The target is a four helix bundle protein.

Target sequence: MNYNLPSHLSDLPVYRKAMDIITLSRSISTYLNHDLSYLNSDGSEDNDIYFSGDIVQQSTNLAPEIINAERERYSEKKHQHLESLERLTSKLYSNCRRLERSKSNGKDFLPILKDELKKFKTLQRNWMMTL

Starting nanobody, numbered sequentially along the chain: EVQLQASGGGFVQPGGSLRLSCAASGATSDTFGMGWFRQAPGKEREFVSAITTLTTESHYYADSVKGRFTISRDNSKNTVYLQMNSLRAEDTATYYCAWLGLGRTGGGYAYWGQGTQVTVSS

Folding the sequences together gives this model.
């Protein structure tokens, strides 16, 4: 439960989708990491483990940017949060595409997350028109 | 502690139908989804279908099965079904179900059950 969530945000479609994306990202990352945590033959980490961690981090930051944009009274600062949200969404989608090429069996769940990110982009645009 | 029981496999002719079931037992309050995967001999496991119940119920299908397979959930039970119609030889595989959940305090994980064999042959 988010103690600082304005009451209307819990019903806002873009916010609810961001929370779904966090949930999906955490589950998929856990599945990816099951296969990616093994070291390579030279003792180095599989580089894809970092991309798996990145989808969780990027997903976790989506909702805060929505909250900050809703709270911000100044147009320029509100715009900065919206730009950050768009960059996070694009990076997250790009990371999903990168991880689809990994050797982890968890890659099979990534189409679900990509589909949700496409829906999220549409919800972002609709919501931005109301700000 | 979550256990998955996949069933419903069998032998069927091309064009035939089968219905797979995946029943979950254990702590299921943290579950937001279940999915089906399959693995043919000598091939990597691949995604088939999933159902999630987050803000709404959503259904997902691999391109190779869209229009032929339907995933559903029993509202009163932790059971997910995969109705497989218009079966093809290429659908021959061991089918596995997987659990998508957050765990007790958050964070996600997947849990694999045992498989059920589907064989499509003339």
């Amino acid at each position: 439960m988010n103690y600082n969530l304005p009451s209307h945000l819990s019903d806002l479609p873009v916010y609810r989708k961001a929370m779904d994306i966090i949930t999906l990202s955490r589950s998929i990352s856990t599945y990816l990491n099951h296969d990616l945590s093994y070291l390579n033959s030279d003792g180095s980490e599989d580089n894809d483990i970092y991309f798996s961690g990145d989808i969780v981090q990027q997903s976790t930051n989506l909702a805060p940017e929505i909250i900050n944009a809703e709270r911000e009274r100044y147009s320029e600062k509100k715009h900065q949060h919206l730009e950050s949200l768009e960059r996070l969404t694009s990076k997250l989608y790009s990371n999903c595409r990168r991880l689809e090429r990994s050797k982890s069996n968890g890659k099979d769940f990534l189409p679900i997350l990509k589909d949700e990110l496409k829906k999220f982009k549409t919800l972002q645009r609709n919501w931005m028109m109301t700000l | 502690e979550v256990q998955l029981q996949a069933s419903g496999g069998g032998f069927v002719q091309p064009g035939g139908s089968l219905r797979l079931s995946c029943a979950a037992s254990g702590a299921t309050s943290d579950t937001f989804g279940m999915g089906w995967f399959r693995q043919a001999p000598g091939k990597e496991r691949e995604f088939v279908s999933a159902i999630t119940t987050l803000t709404t119920e959503s259904h997902y299908y691999a391109d190779s099965v869209k229009g032929r397979f339907t995933i559903s959930r029993d509202n009163s039970k932790n059971t997910v079904y995969l109705q497989m119609n218009s079966l093809r030889a290429e659908d021959t595989a061991t089918y596995y179900c997987a659990w998508l959940g957050l765990g007790r305090t958050g964070g996600g994980y997947a849990y694999w059950g045992q498989g059920t064999q589907v064989t499509v042959s003339s």

Nothing here has been tested at the bench, so all structures and all effects on binding are computed predictions.

The first mutant, T55S in CDR2, scores level with the parent sequence. The binder's T55 packs against target R16 and D20 and hydrogen bonds to D20 through both its backbone and its side chain. Serine gives up the methyl group and the packing but keeps the hydrogen bonds. This suggests that the methyl contributes little beside the polar contact with the aspartate. The parent sequence keeps its threonine.

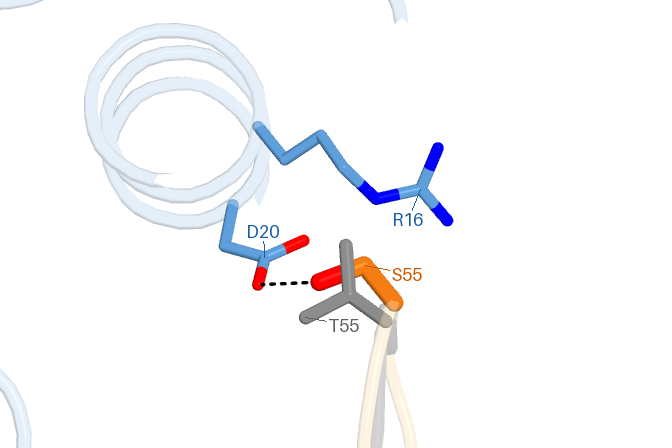
T55S beside target R16 and D20, with the old side chain in gray, the new one in orange and the target's residues in blue. Here and below, any dashes link polar atoms that lie close in one sampled model; the text counts only contacts that most of the models share.

T55S+G107L is superior by the score. The binder's S55 again holds the hydrogen bonds to target D20 without the threonine's packing. At binder position 107, in CDR3, neither glycine nor leucine makes a steady contact with the target. Since T55S alone was neutral, the gain probably comes from G107L or from the pairing, though the contacts do not explain it. Replacing a glycine may narrow the range of shapes the loop can take. This double mutant becomes the parent sequence.

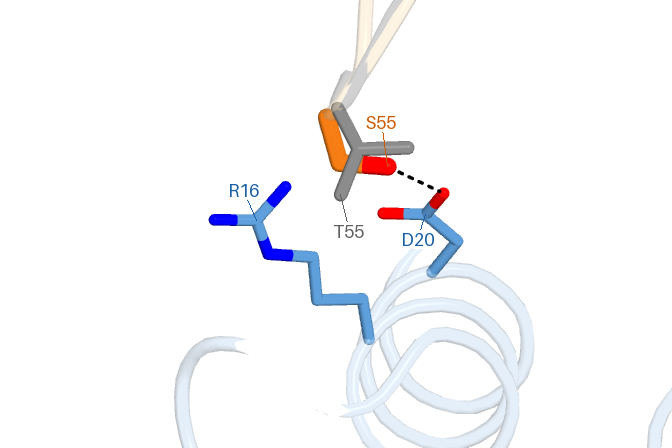
The T55S mutation of this pair, with target R16 and D20.

With T56I, the predicted effect is neutral. The threonine in CDR2 has no steady partner on the target, and isoleucine only grazes target K17 and D20, charged residues that offer little to a hydrocarbon side chain. Elsewhere, binder S55 settles against target R16 and binder L102 against target R26, without changing the overall result. The mutation is not kept.

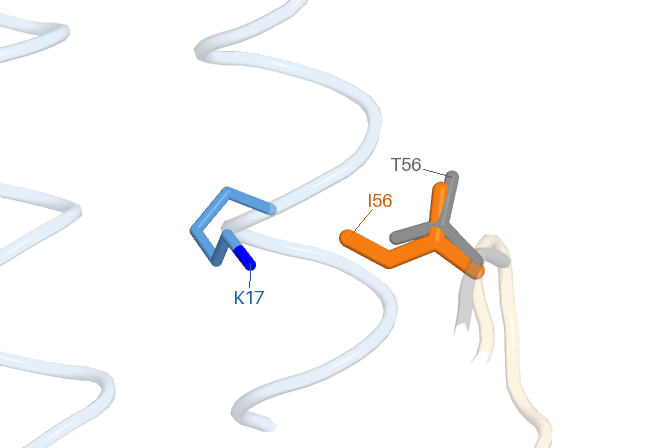
T56I, shown with target K17.

S55T+R104F gives a predicted loss. The restored threonine in the binder hydrogen bonds to target D20, packs against it, and adds a backbone hydrogen bond to target R16, so nothing looks damaged there. Binder position 104, in CDR3, has no steady target contact as either arginine or phenylalanine. Threonine and serine were interchangeable earlier, which casts suspicion on R104F, perhaps because it trades a soluble charge for a ring with no target surface to bury against. That mutation was not tried alone, however, so the cause stays uncertain. The parent sequence stands.

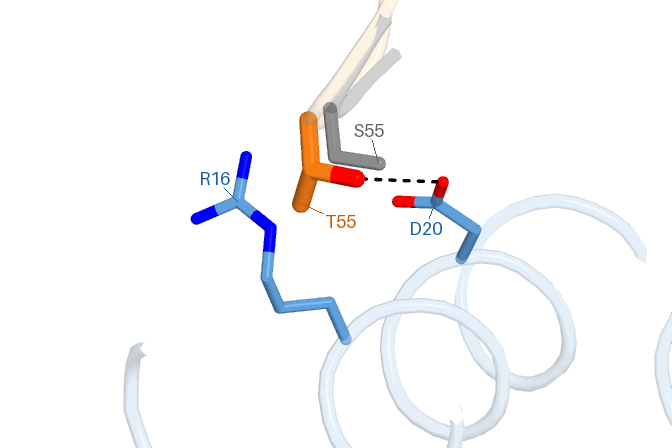
The S55T mutation, with target R16 and D20.

T105D leaves the modelled interaction about as strong as before. Neither threonine nor aspartate at this CDR3 position engages the target steadily, so the new negative charge has no evident partner. A few contacts appear elsewhere: binder S55 with target R16, the backbone of binder G108 with target T30, and binder W112 with target F109. They bring no net benefit, and T105 stays.

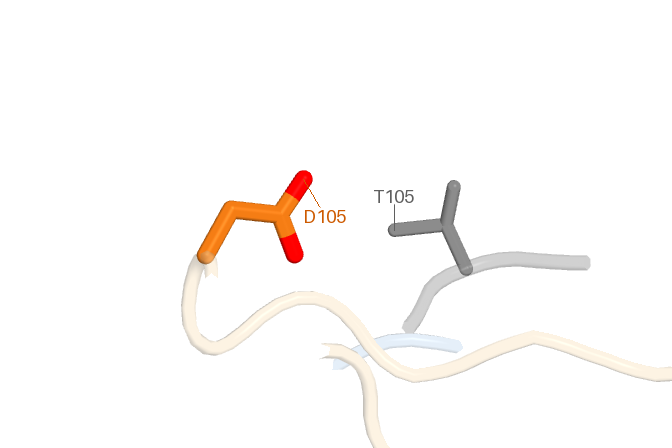
T105D, with the old binder laid onto the new pose and no target residue near enough to be drawn.

For G33V in CDR1, the modelled interaction gets stronger. Glycine has no side chain to offer and makes no steady contact, whereas valine packs against target F109. That ring already meets binder F37 and L100, so the valine plausibly fills out an existing hydrophobic cluster. CDR3 also engages more: binder L102 rests on target R26, binder L107 reaches target T30, and the backbone of binder G108 hydrogen bonds to the same threonine. Binder L54 loses its contact with target L24, apparently an affordable price. G33V joins the parent sequence.

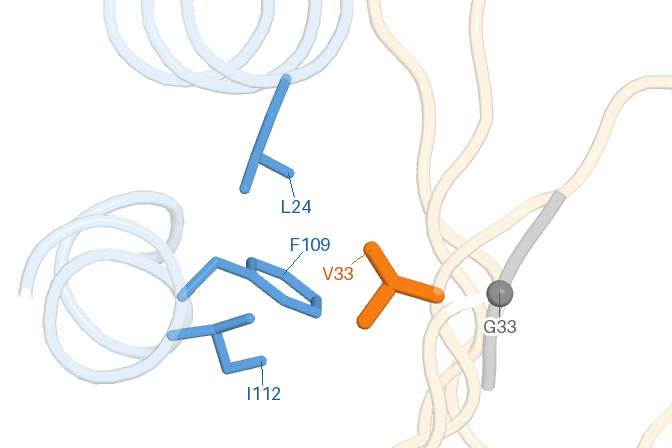
G33V among target L24, F109 and I112.

T52V in CDR2 brings a predicted gain. Valine has nearly the shape of threonine, with a methyl in place of the hydroxyl, and both residues only brush target I112 and E116. The one new contact is elsewhere, a hydrogen bond from binder S58 to target K119. A nonpolar group may sit more comfortably near the target's isoleucine, or the loop may shift enough to bring the serine into reach, but the contacts at position 52 itself do not account for the gain. The valine is carried forward.

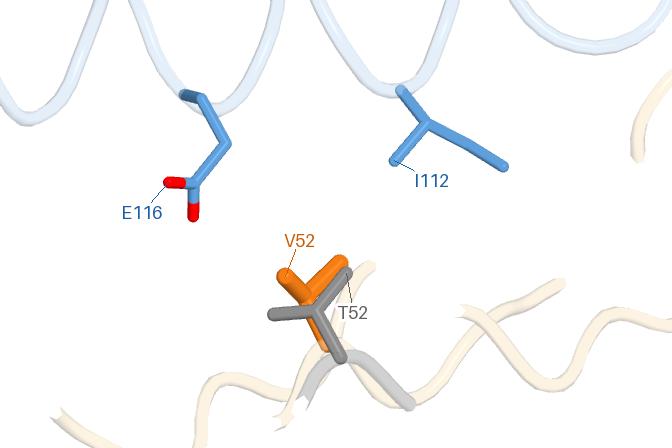
T52V next to target I112 and E116.

L54Q is neither superior nor inferior by the score. The leucine in CDR2 packs against target D20 and T23. Glutamine keeps the packing on D20, lets go of T23, and hydrogen bonds to the backbone of D20. It looks like an even exchange of nonpolar contact for polar contact, reasonable on such a polar stretch of helix. The parent sequence retains leucine.

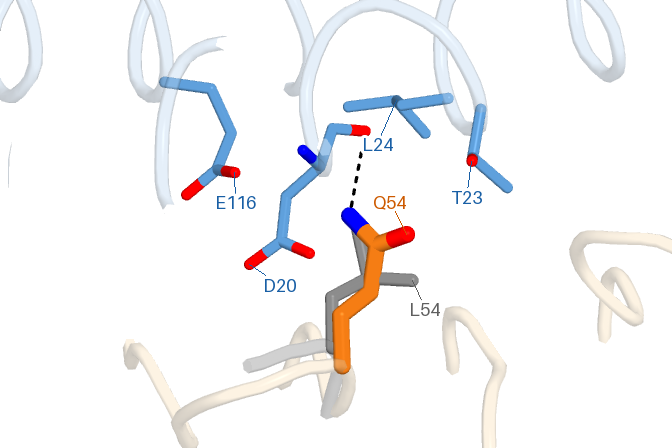
L54Q with target D20, T23, L24 and E116.

At the same position, L54I yields no predicted gain or loss. Isoleucine covers target D20 and T23 as leucine does, and the neighboring binder S55 picks up a backbone hydrogen bond to target R16. Taken with the glutamine result, this suggests that position 54 accepts medium-sized side chains of differing shape and polarity. Leucine again stays.

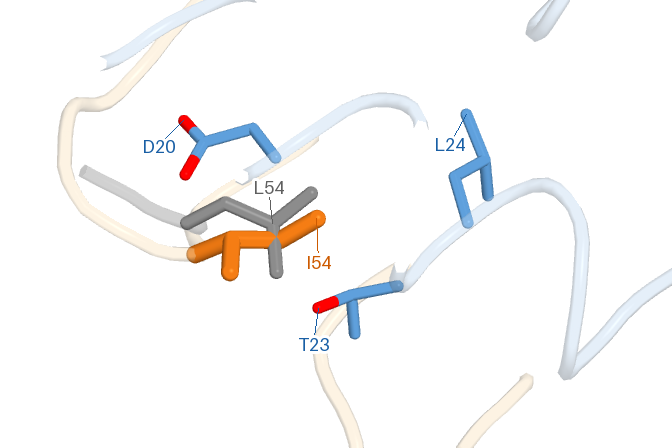
L54I with target D20, T23 and L24.

The predicted effect of G101P in CDR3 is negligible. The glycine's backbone hydrogen bonds to target S27, while proline, which has no amide hydrogen to donate, makes only glancing contact with it. Binder F32 also comes away from target T23, L24 and S27. In return, binder L102 packs against target L24, and the backbone of binder G108 and the side chain of binder Y109 hydrogen bond to target H34. The loop seems to find another seating of about equal worth. The mutation is not adopted.

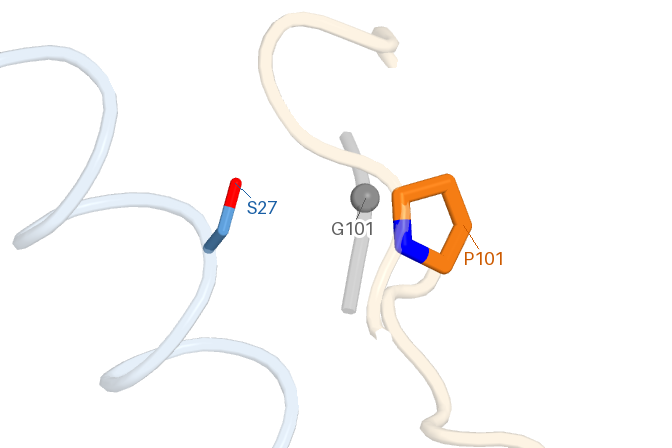
G101P beside target S27.

S55I+G106P scores on a par with the parent sequence. Isoleucine at binder position 55 cannot make serine's side-chain hydrogen bond to target D20, but its backbone bonds to target R16 and D20, and it packs against R16, M19 and D20. In CDR3, proline loses the faint contact that binder G106 had with target T30. Binder T56 gains hydrogen bonds to target K17 and D20, and binder V33 reaches target I112, while binder F32 loses its hold on target T23, L24 and S27. These changes may cancel, and the two mutations cannot be judged separately. Neither is kept.

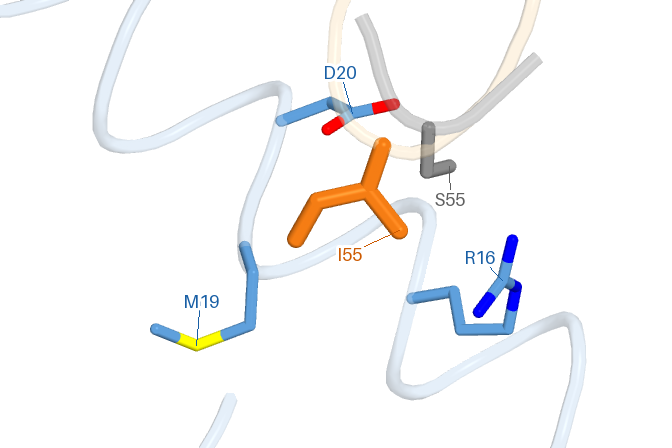
The S55I mutation, with target R16, M19 and D20.

With S55P, the modelled interaction gets weaker. The binder's serine packs against target R16 and hydrogen bonds to target D20 through both backbone and side chain, whereas proline is left just skimming D20. Serine, threonine and isoleucine all preserve the backbone bond to this aspartate, and proline alone cannot donate it. That bond is therefore the likeliest essential feature of the position, although the ring may also strain the turn. S55 remains.

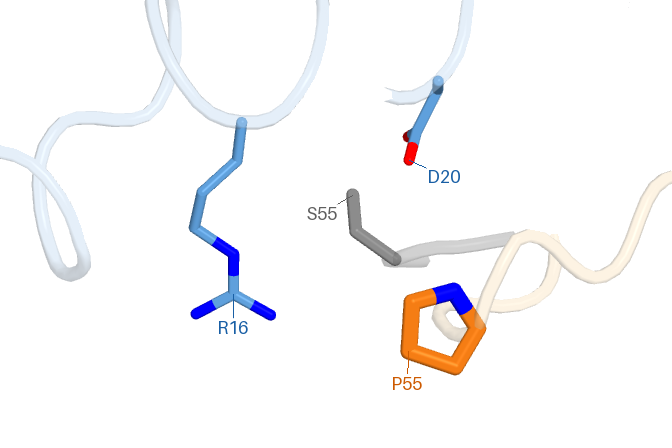
S55P with target R16 and D20.

A98G, at the base of CDR3, makes no appreciable difference to the score. The alanine's methyl packs against target F109, and glycine hardly reaches the ring. This small contact seems dispensable, perhaps because binder V33, F37 and L100 also serve that phenylalanine. The parent sequence keeps alanine.

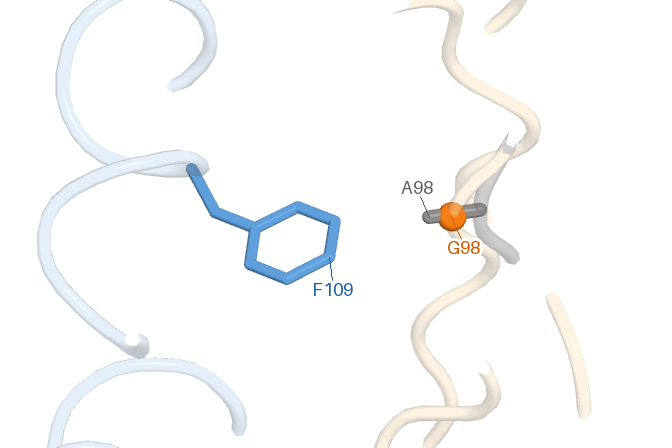
A98G beside target F109.

The binder mutation Y109F is likewise neutral in its predicted effect. This CDR3 tyrosine lies only lightly against target S27 and Y31, and without its hydroxyl the ring retains just the marginal contact with Y31. Binder V33 also slips off target F109 at no evident overall cost. The hydroxyl appears to do little work at the interface, and the mutation is not taken up.

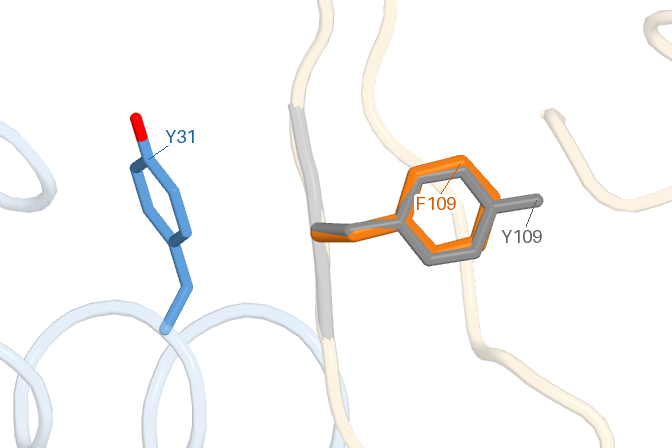
The binder's Y109F beside target Y31.

L100I+G101S causes a large predicted loss. In the parent's CDR3, L100 packs against target S27 and F109, and the backbone of G101 hydrogen bonds to S27. Isoleucine keeps F109 but exchanges S27 for target Y31, and the new serine loses the hydrogen bond and scarcely meets S27. Binder F32 also leaves target S27, binder V33 leaves target F109, and binder L102 leaves target R26. A new backbone hydrogen bond from binder Y109 to target Y31 does not make up for this.

G101P lost the same bond to S27 without penalty, so that alone is unlikely to be the explanation. Branching close to the backbone at position 100, a side chain at 101, or both together may unseat the loop, and this pair cannot distinguish among them. Both mutations are discarded.

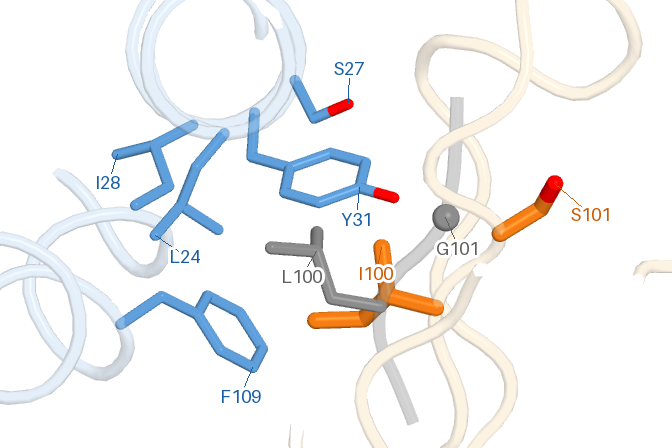
L100I+G101S with target L24, S27, I28, Y31 and F109.

The best design overall is the standing parent sequence, which carries G33V+T52V+T55S+G107L. It is far superior to the starting nanobody by the score, and its interface is predicted with confidence.

Final sequence: EVQLQASGGGFVQPGGSLRLSCAASGATSDTFVMGWFRQAPGKEREFVSAIVTLSTESHYYADSVKGRFTISRDNSKNTVYLQMNSLRAEDTATYYCAWLGLGRTGLGYAYWGQGTQVTVSS

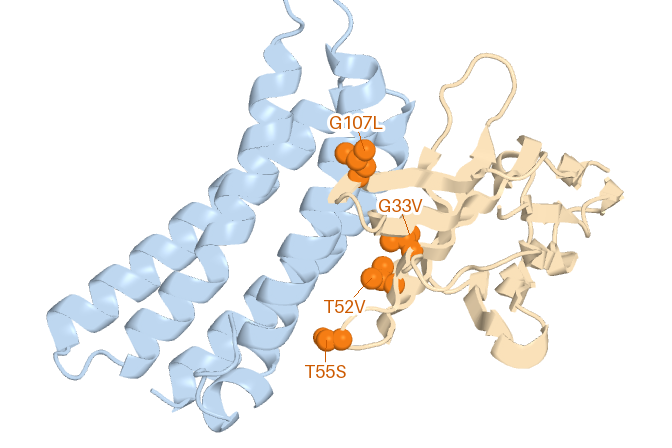
The whole final complex, with the target in pale blue, the binder in pale orange and the side chains that differ from the start as orange spheres.

The predictions favor a binder that covers the target's hydrophobic patch around F109 and I112 with nonpolar side chains. Binder V33, F37, A98, L100, A110 and W112 surround the phenylalanine, and binder F47 and A50 meet the isoleucine. Valine is preferred to glycine at binder position 33 and to threonine at 52, and leucine at 107, which ends up against target T30, belongs to a favored pair of mutations. Along the target helix from T23 to Y31, binder F32, L100 and L102 supply packing, while binder G101 and G108 offer backbone hydrogen bonds to target S27 and T30.

Around this core, the models favor polar partners for the target's charges. Binder position 55 should keep a backbone able to hydrogen bond to target D20, with serine or threonine both suitable. Binder E44 and R45 form salt bridges with target K107 and D108, and binder Y60 and S58 hydrogen bond to target E116 and K119, although none of these binder residues was varied. Binder positions 54, 56, 98, 105 and 109 tolerate the mutations tried without a predicted gain. The things to avoid are proline at 55, the S55T+R104F combination and, above all, L100I+G101S, where CDR3 lies between target S27 and F109.